A minibinder against a Pseudomonas transposase domain

An arginine stood out at this site, projecting from a target helix where both greasy and acidic binder side chains could reach it. The target was a Transposase IS200-like domain-containing protein from Pseudomonas, and the binder had 66 residues. All structures and binding effects here were model predictions, and experiments might tell a different story.

Target sequence: MRERHASVPDGTFFFTVHLADPSLSLLTDHIDILRNAVRQVRTAHPFEILAMVVLPDHLHALWRLPEDDNEHALRWGMIQDEFSRRVPHLKPIRLSRRLQRERSVWKDSYRLRPIRNDEELRHHTALIHTNPVRHGHVQRPEEWPYSTVHRTPTVSKP

Starting binder: QFTLPPEEMFMLFEEFMEENGDDFDSPEELFRSFYQFLRAYMRVMERLERRERNGGSSSDSDDDDF

In silico complex, binder last:
């Protein structure tokens, strides 16, 4: 192993982003809306998707932001707003009954973790791609459709 | 040859327990699910390390789909 574990560029982050109501499956039910929202925001505010997986009620992502750009919160805010605007008006009786003052489709905060080196990058990439197995949705990562496991986010597949 | 450092194993188990610890009816189900996940994780990690050794090329593709 060549000692490359300390050479990850600044601005690489691991995210976990949740719906407010974990019993819903809005992200996968409306995957096209989510994909469009991500594409629109990425066009206006560039960033690289190194790995990503979308589960019914949450997602995990590895992003690399441009040099001297740390505006991950702006990007997630824009994505979340666009998704919320486009998702069909559901009758979320459980949402209004449970949280009468709550208005958001999304949990009010997301987890963020800076990635410091190549080892951490590999680790979080593997976590992302195996997450559907961990949740019991599939037995093999390749069986989950909403995942970058089908692609080569950093290099071509051998 | 890939081996998982003990610190990473501990982190994987801790995160698994935080997200899924209450989802299981029995210790047997818990360990079975964790083991299935761990096998998949190690296989993906080996593939990623092999890909880095081979220096595969990205043909200017801007792959932002998931």
């Amino acid at each position: 192993m060549r000692e490359r574990h300390a050479s990850v560029p600044d601005g690489t982050f691991f995210f976990t982003v949740h719906l407010a109501d974990p019993s819903l499956s809005l992200l996968t039910d409306h995957i096209d809306i989510l994909r469009n929202a991500v594409r629109q925001v990425r066009t206006a505010h560039p960033f690289e998707i190194l790995a990503m997986v979308v589960l019914p009620d949450h997602l995990h992502a590895l992003w690399r932001l441009p040099e001297d750009d740390n505006e991950h919160a702006l990007r997630w805010g824009m994505i979340q707003d666009e998704f919320s605007r486009r998702v069909p008006h559901l009758k979320p009786i459980r949402l209004s009954r449970r949280l009468q003052r709550e208005r958001s489709v999304w949990k009010d905060s997301y987890r963020l973790r800076p990635i410091r080196n190549d080892e951490e990058l590999r680790h979080h990439t593997a976590l992302i791609h195996t997450n559907p197995v961990r949740h019991g949705h599939v037995q093999r990562p390749e069986e989950w459709p909403y995942s970058t496991v089908h692609r080569t986010p950093t290099v071509s597949k051998p | 040859q890939f081996t998982l450092p003990p610190e990473e194993m501990f982190m994987l188990f801790e995160e698994f327990m935080e997200e899924n610890g209450d989802d299981f009816d029995s210790p047997e189900e818990l360990f079975r699910s964790f083991y299935q996940f761990l096998r998949a994780y190690m296989r993906v990690m080996e593939r990623l390390e092999r890909r880095e050794r081979n220096g595969g090329s990205s043909s200017d593709s801007d792959d932002d789909d998931f």

That arginine was the target's R134. The binder's first helix and following loop approached it, its second helix lay along target residues R122 to R134, and its acidic tail ended in F66. Each variant was compared with the incumbent, the best design up to that point.

The first variant, F37W, Y41N and R47K, was strongly disfavored by the calculation and had no reliable placement. Binder F37 had rested on target L127, T130 and R134, while Y41 had covered target H123, A126 and L127 and hydrogen-bonded to H123. A short asparagine probably could not fill in for that ring, though Y41N was not tested alone.

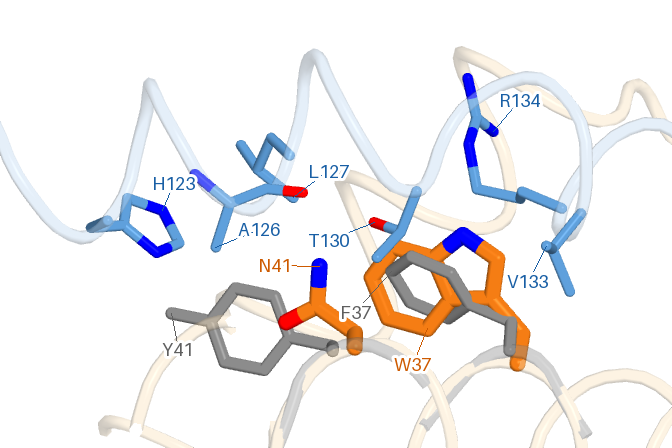
Y41N and F37W are laid onto the earlier pose near target H123, L127 and R134, with old side chains gray, new ones orange and target residues blue. Each close-up shows one of several predicted models, with close polar atoms joined by dashes; some don't hold up in repeat predictions, and the text doesn't count them.

F66Q alone made a far poorer predicted binder. The phenylalanine had nestled among target I31, L34, R35, V38, M52 and V54. Glutamine found no lasting contact and the binder moved, suggesting that this largely nonpolar pocket anchored the tail.

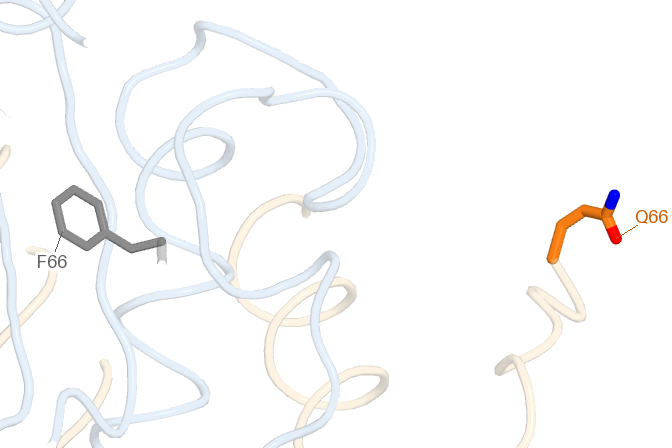
F66Q is shown with the old binder laid onto the new pose and no target residue near enough to draw.

With E15K, E19M and E52D, predicted affinity decreased sharply. The three glutamates had formed salt bridges with target R113, R134 and R122, respectively, and no dependable pose remained. Reversing, removing and shortening these charges plausibly spoiled the match to a basic surface.

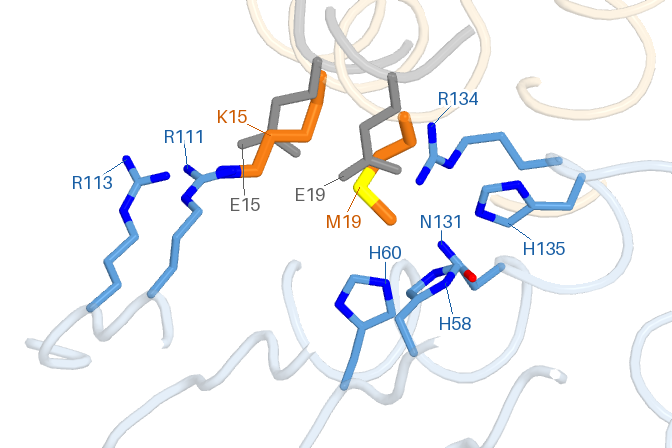
E19M and E15K are laid onto the earlier pose near target R113, R134 and H135.

Q36Y, E49R and F66M together were heavily disfavored by the calculation, leaving the binding mode uncertain. Binder Q36 and E49 had only grazed the target, so suspicion fell on the loss of the terminal ring, without proof.

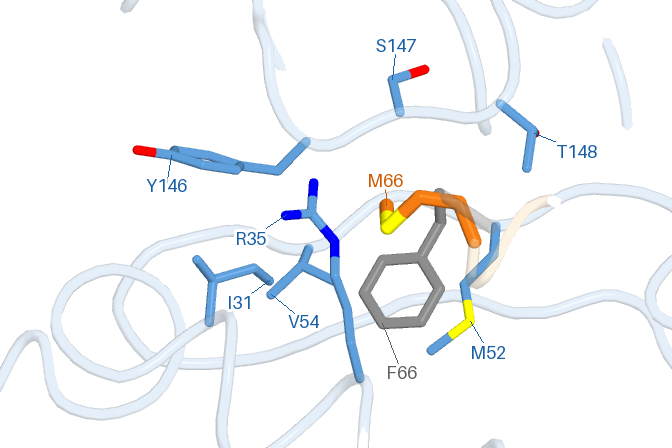
F66M appears with target I31, R35, M52 and V54.

R43M, S59Q and F66M likewise gave a much poorer predicted binder that could not be placed reliably. Binder R43 had sat near the like charge of target R140, and S59 had no lasting partner. The shared F66M again suggested that flexible methionine substituted poorly for the ring.

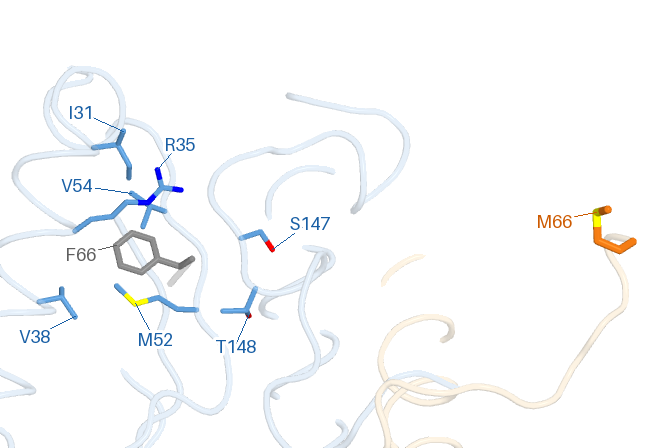
F66M is laid onto the earlier pose among target I31, V38, M52 and V54.

Predicted affinity decreased steeply with E8L, N20F and A40G, and the pose became uncertain. Binder E8 had been near target E119, N20 had skimmed R134, and A40 had fitted against target T130, V133 and P141. Glycine removes that methyl group and tends to loosen helices, which was one possible explanation.

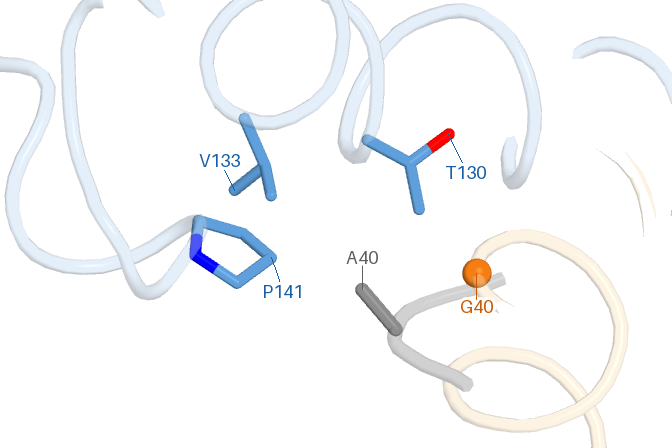
A40G is shown beside target T130, V133 and P141.

L4P, N20L and D23Q left predicted affinity about unchanged. Leucine 20 lay against target R134 and H135, where asparagine had hardly reached, while binder positions 4 and 23 stayed unengaged. The added contact brought no net benefit.

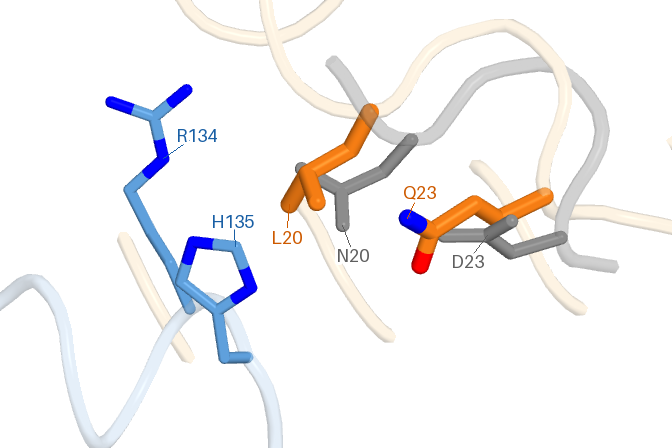
N20L and D23Q appear with target R134 and H135.

The calculation strongly disfavored E8M, E15I and E49Y, finding no trustworthy pose. Of the original residues, only binder E15 had a salt bridge, to target R113. Isoleucine cannot make one, which may have mattered.

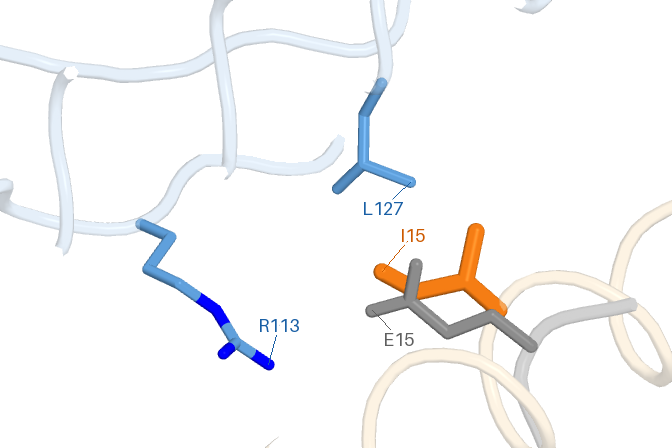
E15I is shown near target R113 and L127.

D63R made no appreciable difference to predicted affinity. Unlike the unpartnered aspartate, the arginine formed a salt bridge with target E48 and a backbone hydrogen bond to target R151. It also brought positive charge close to R151, perhaps canceling the gain.

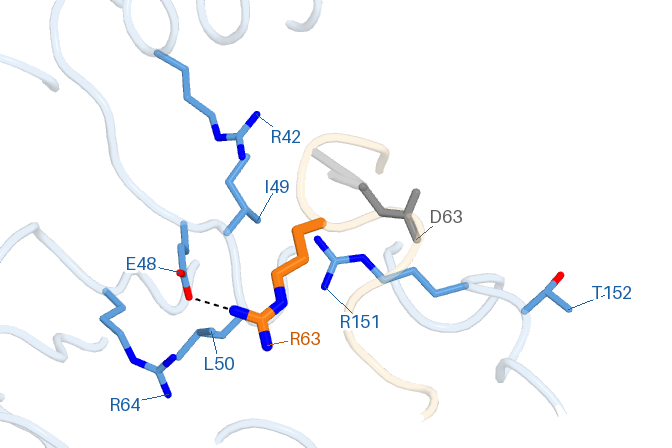
D63R appears with target E48 and R151.

R47Q, S57M and D63S produced an equivalent predicted binder. Glutamine gave up binder R47's salt bridge to target E142, and the two tail positions had no persistent contact before or after. That bridge therefore looked dispensable.

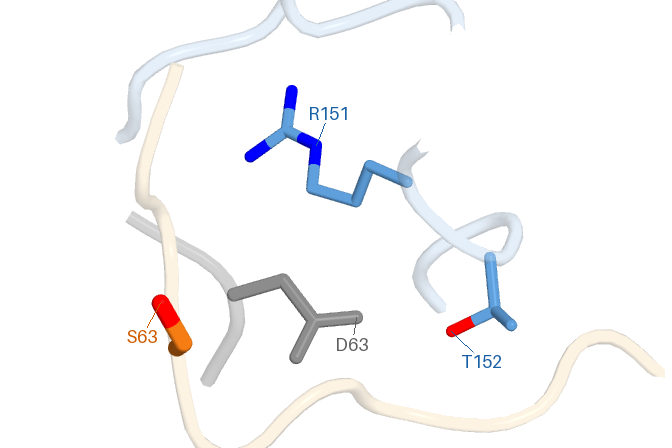
D63S is shown near target R151 and T152.

E8P, E19D and F66L made a poorer predicted binder. Proline 8 had no partner, and aspartate 19 touched target R134 without the former salt bridge. Leucine 66 stayed in the pocket but missed target L34 and V38. Either shortened side chain could have contributed.

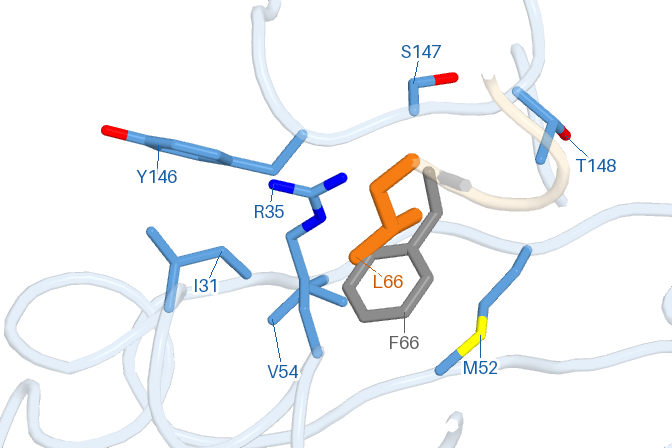
F66L appears among target I31, R35, M52 and V54.

The calculation was indifferent to D64Y. The aspartate had just brushed target R39, whereas tyrosine leaned on target R151, apparently to little advantage. The starting design remained the incumbent.

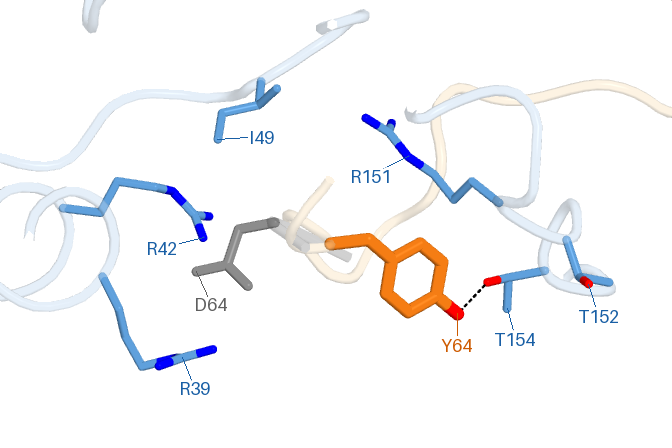
D64Y is shown with target R39, R42 and R151.

With N20I, S59F and D65R, predicted affinity increased, and this variant became the incumbent. Isoleucine 20 lay against target R134 and H135, and phenylalanine 59 reached target R151 and P153 where serine had been idle. Arginine 65 lost the aspartate's backbone bond to R151. Meanwhile binder E19 gained hydrogen bonds to target H58, N131 and H135. No single mutation could be credited.

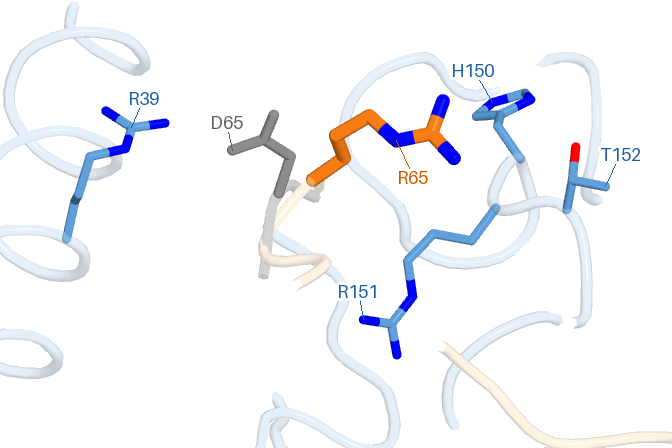
D65R appears near target H150, R151 and T152.

L12K, A40V and F59R were disfavored by the calculation. Binder position 12 stayed peripheral, and valine 40 kept alanine's partners, but arginine 59 traded target R151 and P153 for T152. Binder F37 also lost target L127. Crowding by valine or added positive charge might have been responsible.

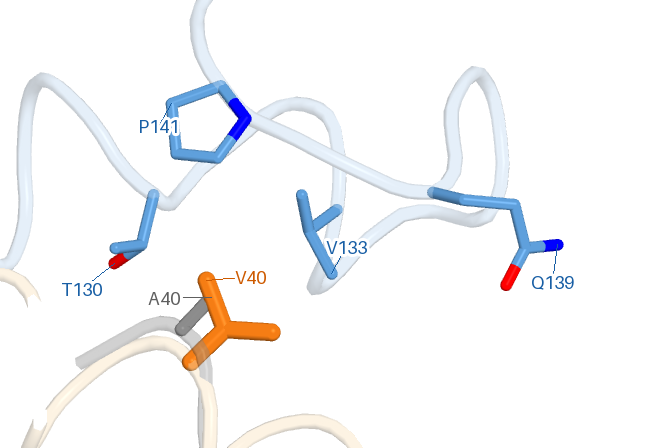
A40V is shown with target T130, V133 and P141.

I20E alone gave a better predicted binder and was carried forward. The glutamate left isoleucine's contacts with target R134 and H135 for a salt bridge to target K107. Binder E15 paired with target R113, and F16 gained a backbone bond to R134, although E19 lost its salt bridge there. An acid seemed well suited to this basic neighborhood.

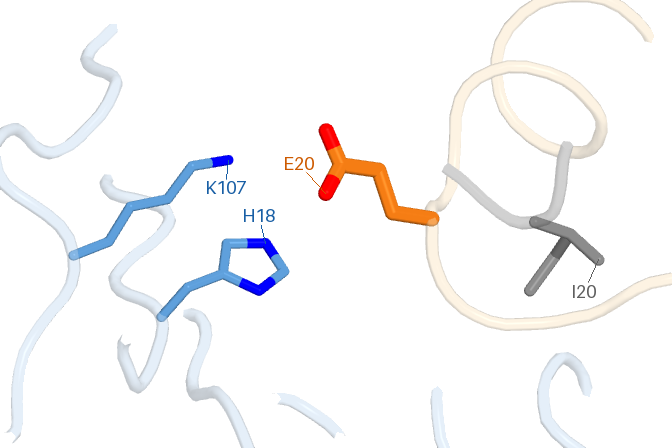
I20E appears near target H18 and K107, with the old binder laid onto the new pose.

F37W, S58I and D64S had no clear effect on predicted affinity. Tryptophan kept the phenylalanine's partners and added a hydrogen bond to target T130, and isoleucine 58 reached target L121. Serine surrendered the salt bridges that binder D64 now made with target R39 and R42. Gains and losses may have balanced, and tryptophan's tolerance here pointed back to Y41N in the first variant.

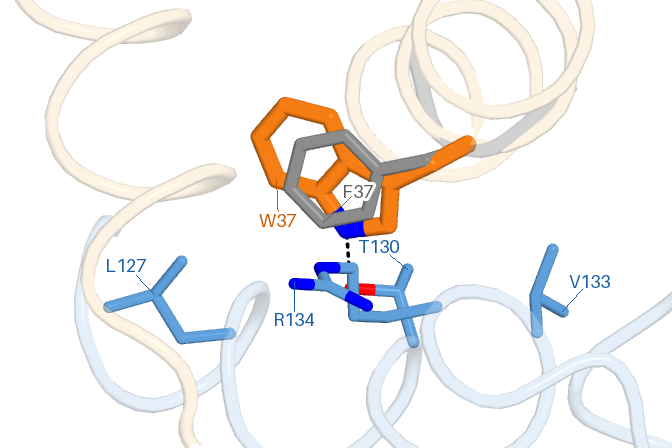
F37W is shown with target L127, T130 and R134.

E19D by itself decreased predicted affinity sharply. Glutamate had hydrogen-bonded to target H58, H60, N131 and H135 and, through the backbone, to R134. Aspartate kept the bonds to N131 and H135 and formed a salt bridge with R134, but lost H58 and H60. The charge was the same, so the missing methylene's reach probably mattered.

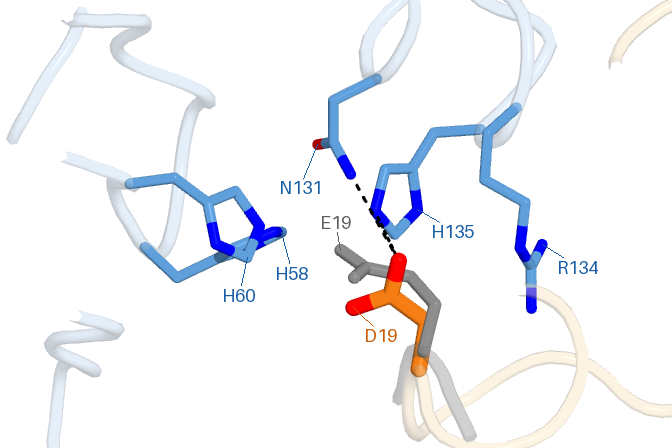
E19D appears among target H58, H60, N131, R134 and H135.

The calculation rated F59N about level with the incumbent. The ring, by now resting on target L50 and L121, gave way to an asparagine with no stable partner. Its packing apparently contributed little at this stage.

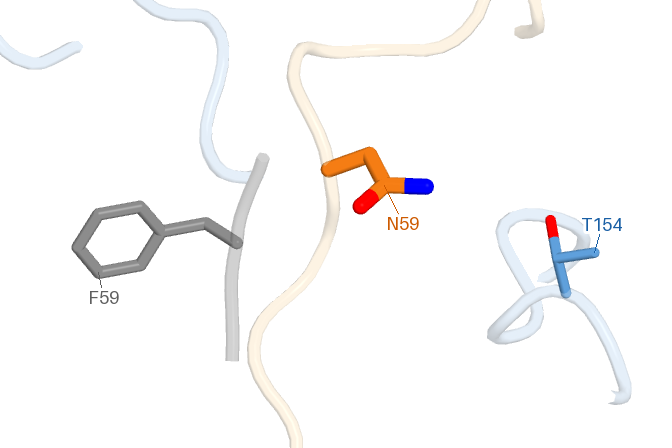
F59N is shown near target T154, with the old binder laid onto the new pose.

S58I also left predicted affinity essentially where it was. Serine had been unengaged, and isoleucine merely brushed target R122, while binder D64 lost its bridge to target R39.

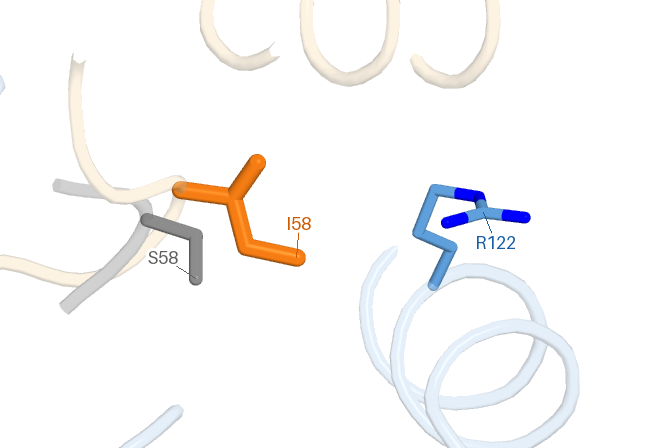
S58I appears beside target R122.

The best design was thus the I20E variant, differing from the start by N20E, S59F and D65R. It was a far better predicted binder than the starting design, with a confidently modelled interface.

Final binder: QFTLPPEEMFMLFEEFMEEEGDDFDSPEELFRSFYQFLRAYMRVMERLERRERNGGSSFDSDDDRF

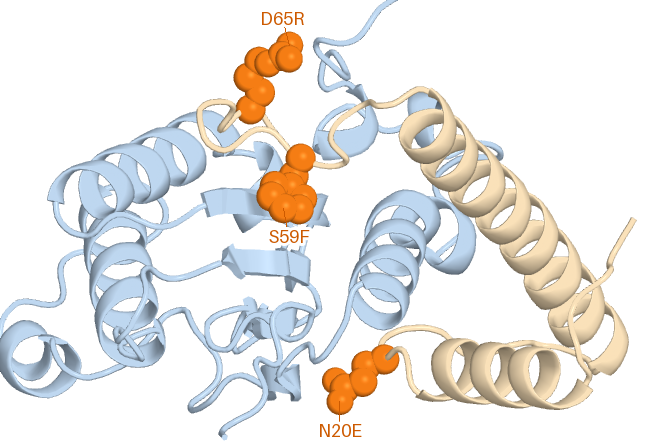
The final complex shows the target in pale blue, the binder in pale orange and the side chains changed from the start as orange spheres.

Taken together, the predictions favored phenylalanine at binder position 66, filling the pocket around target L34, V38, M52 and V54. They favored full-length glutamate at 19, reaching target H58 and H60, and another glutamate at 20, facing target K107. With less direct evidence, they favored an acid at binder position 15 opposite target R113, and a second helix presenting an aromatic ring at 37, alanine at 40 and tyrosine at 41. Extra tail contacts at 58, 63 and 64 brought no clear predicted gain. The changes to avoid were replacing the terminal ring, shortening E19 and, probably, stripping acids from the face that met this target's arginines.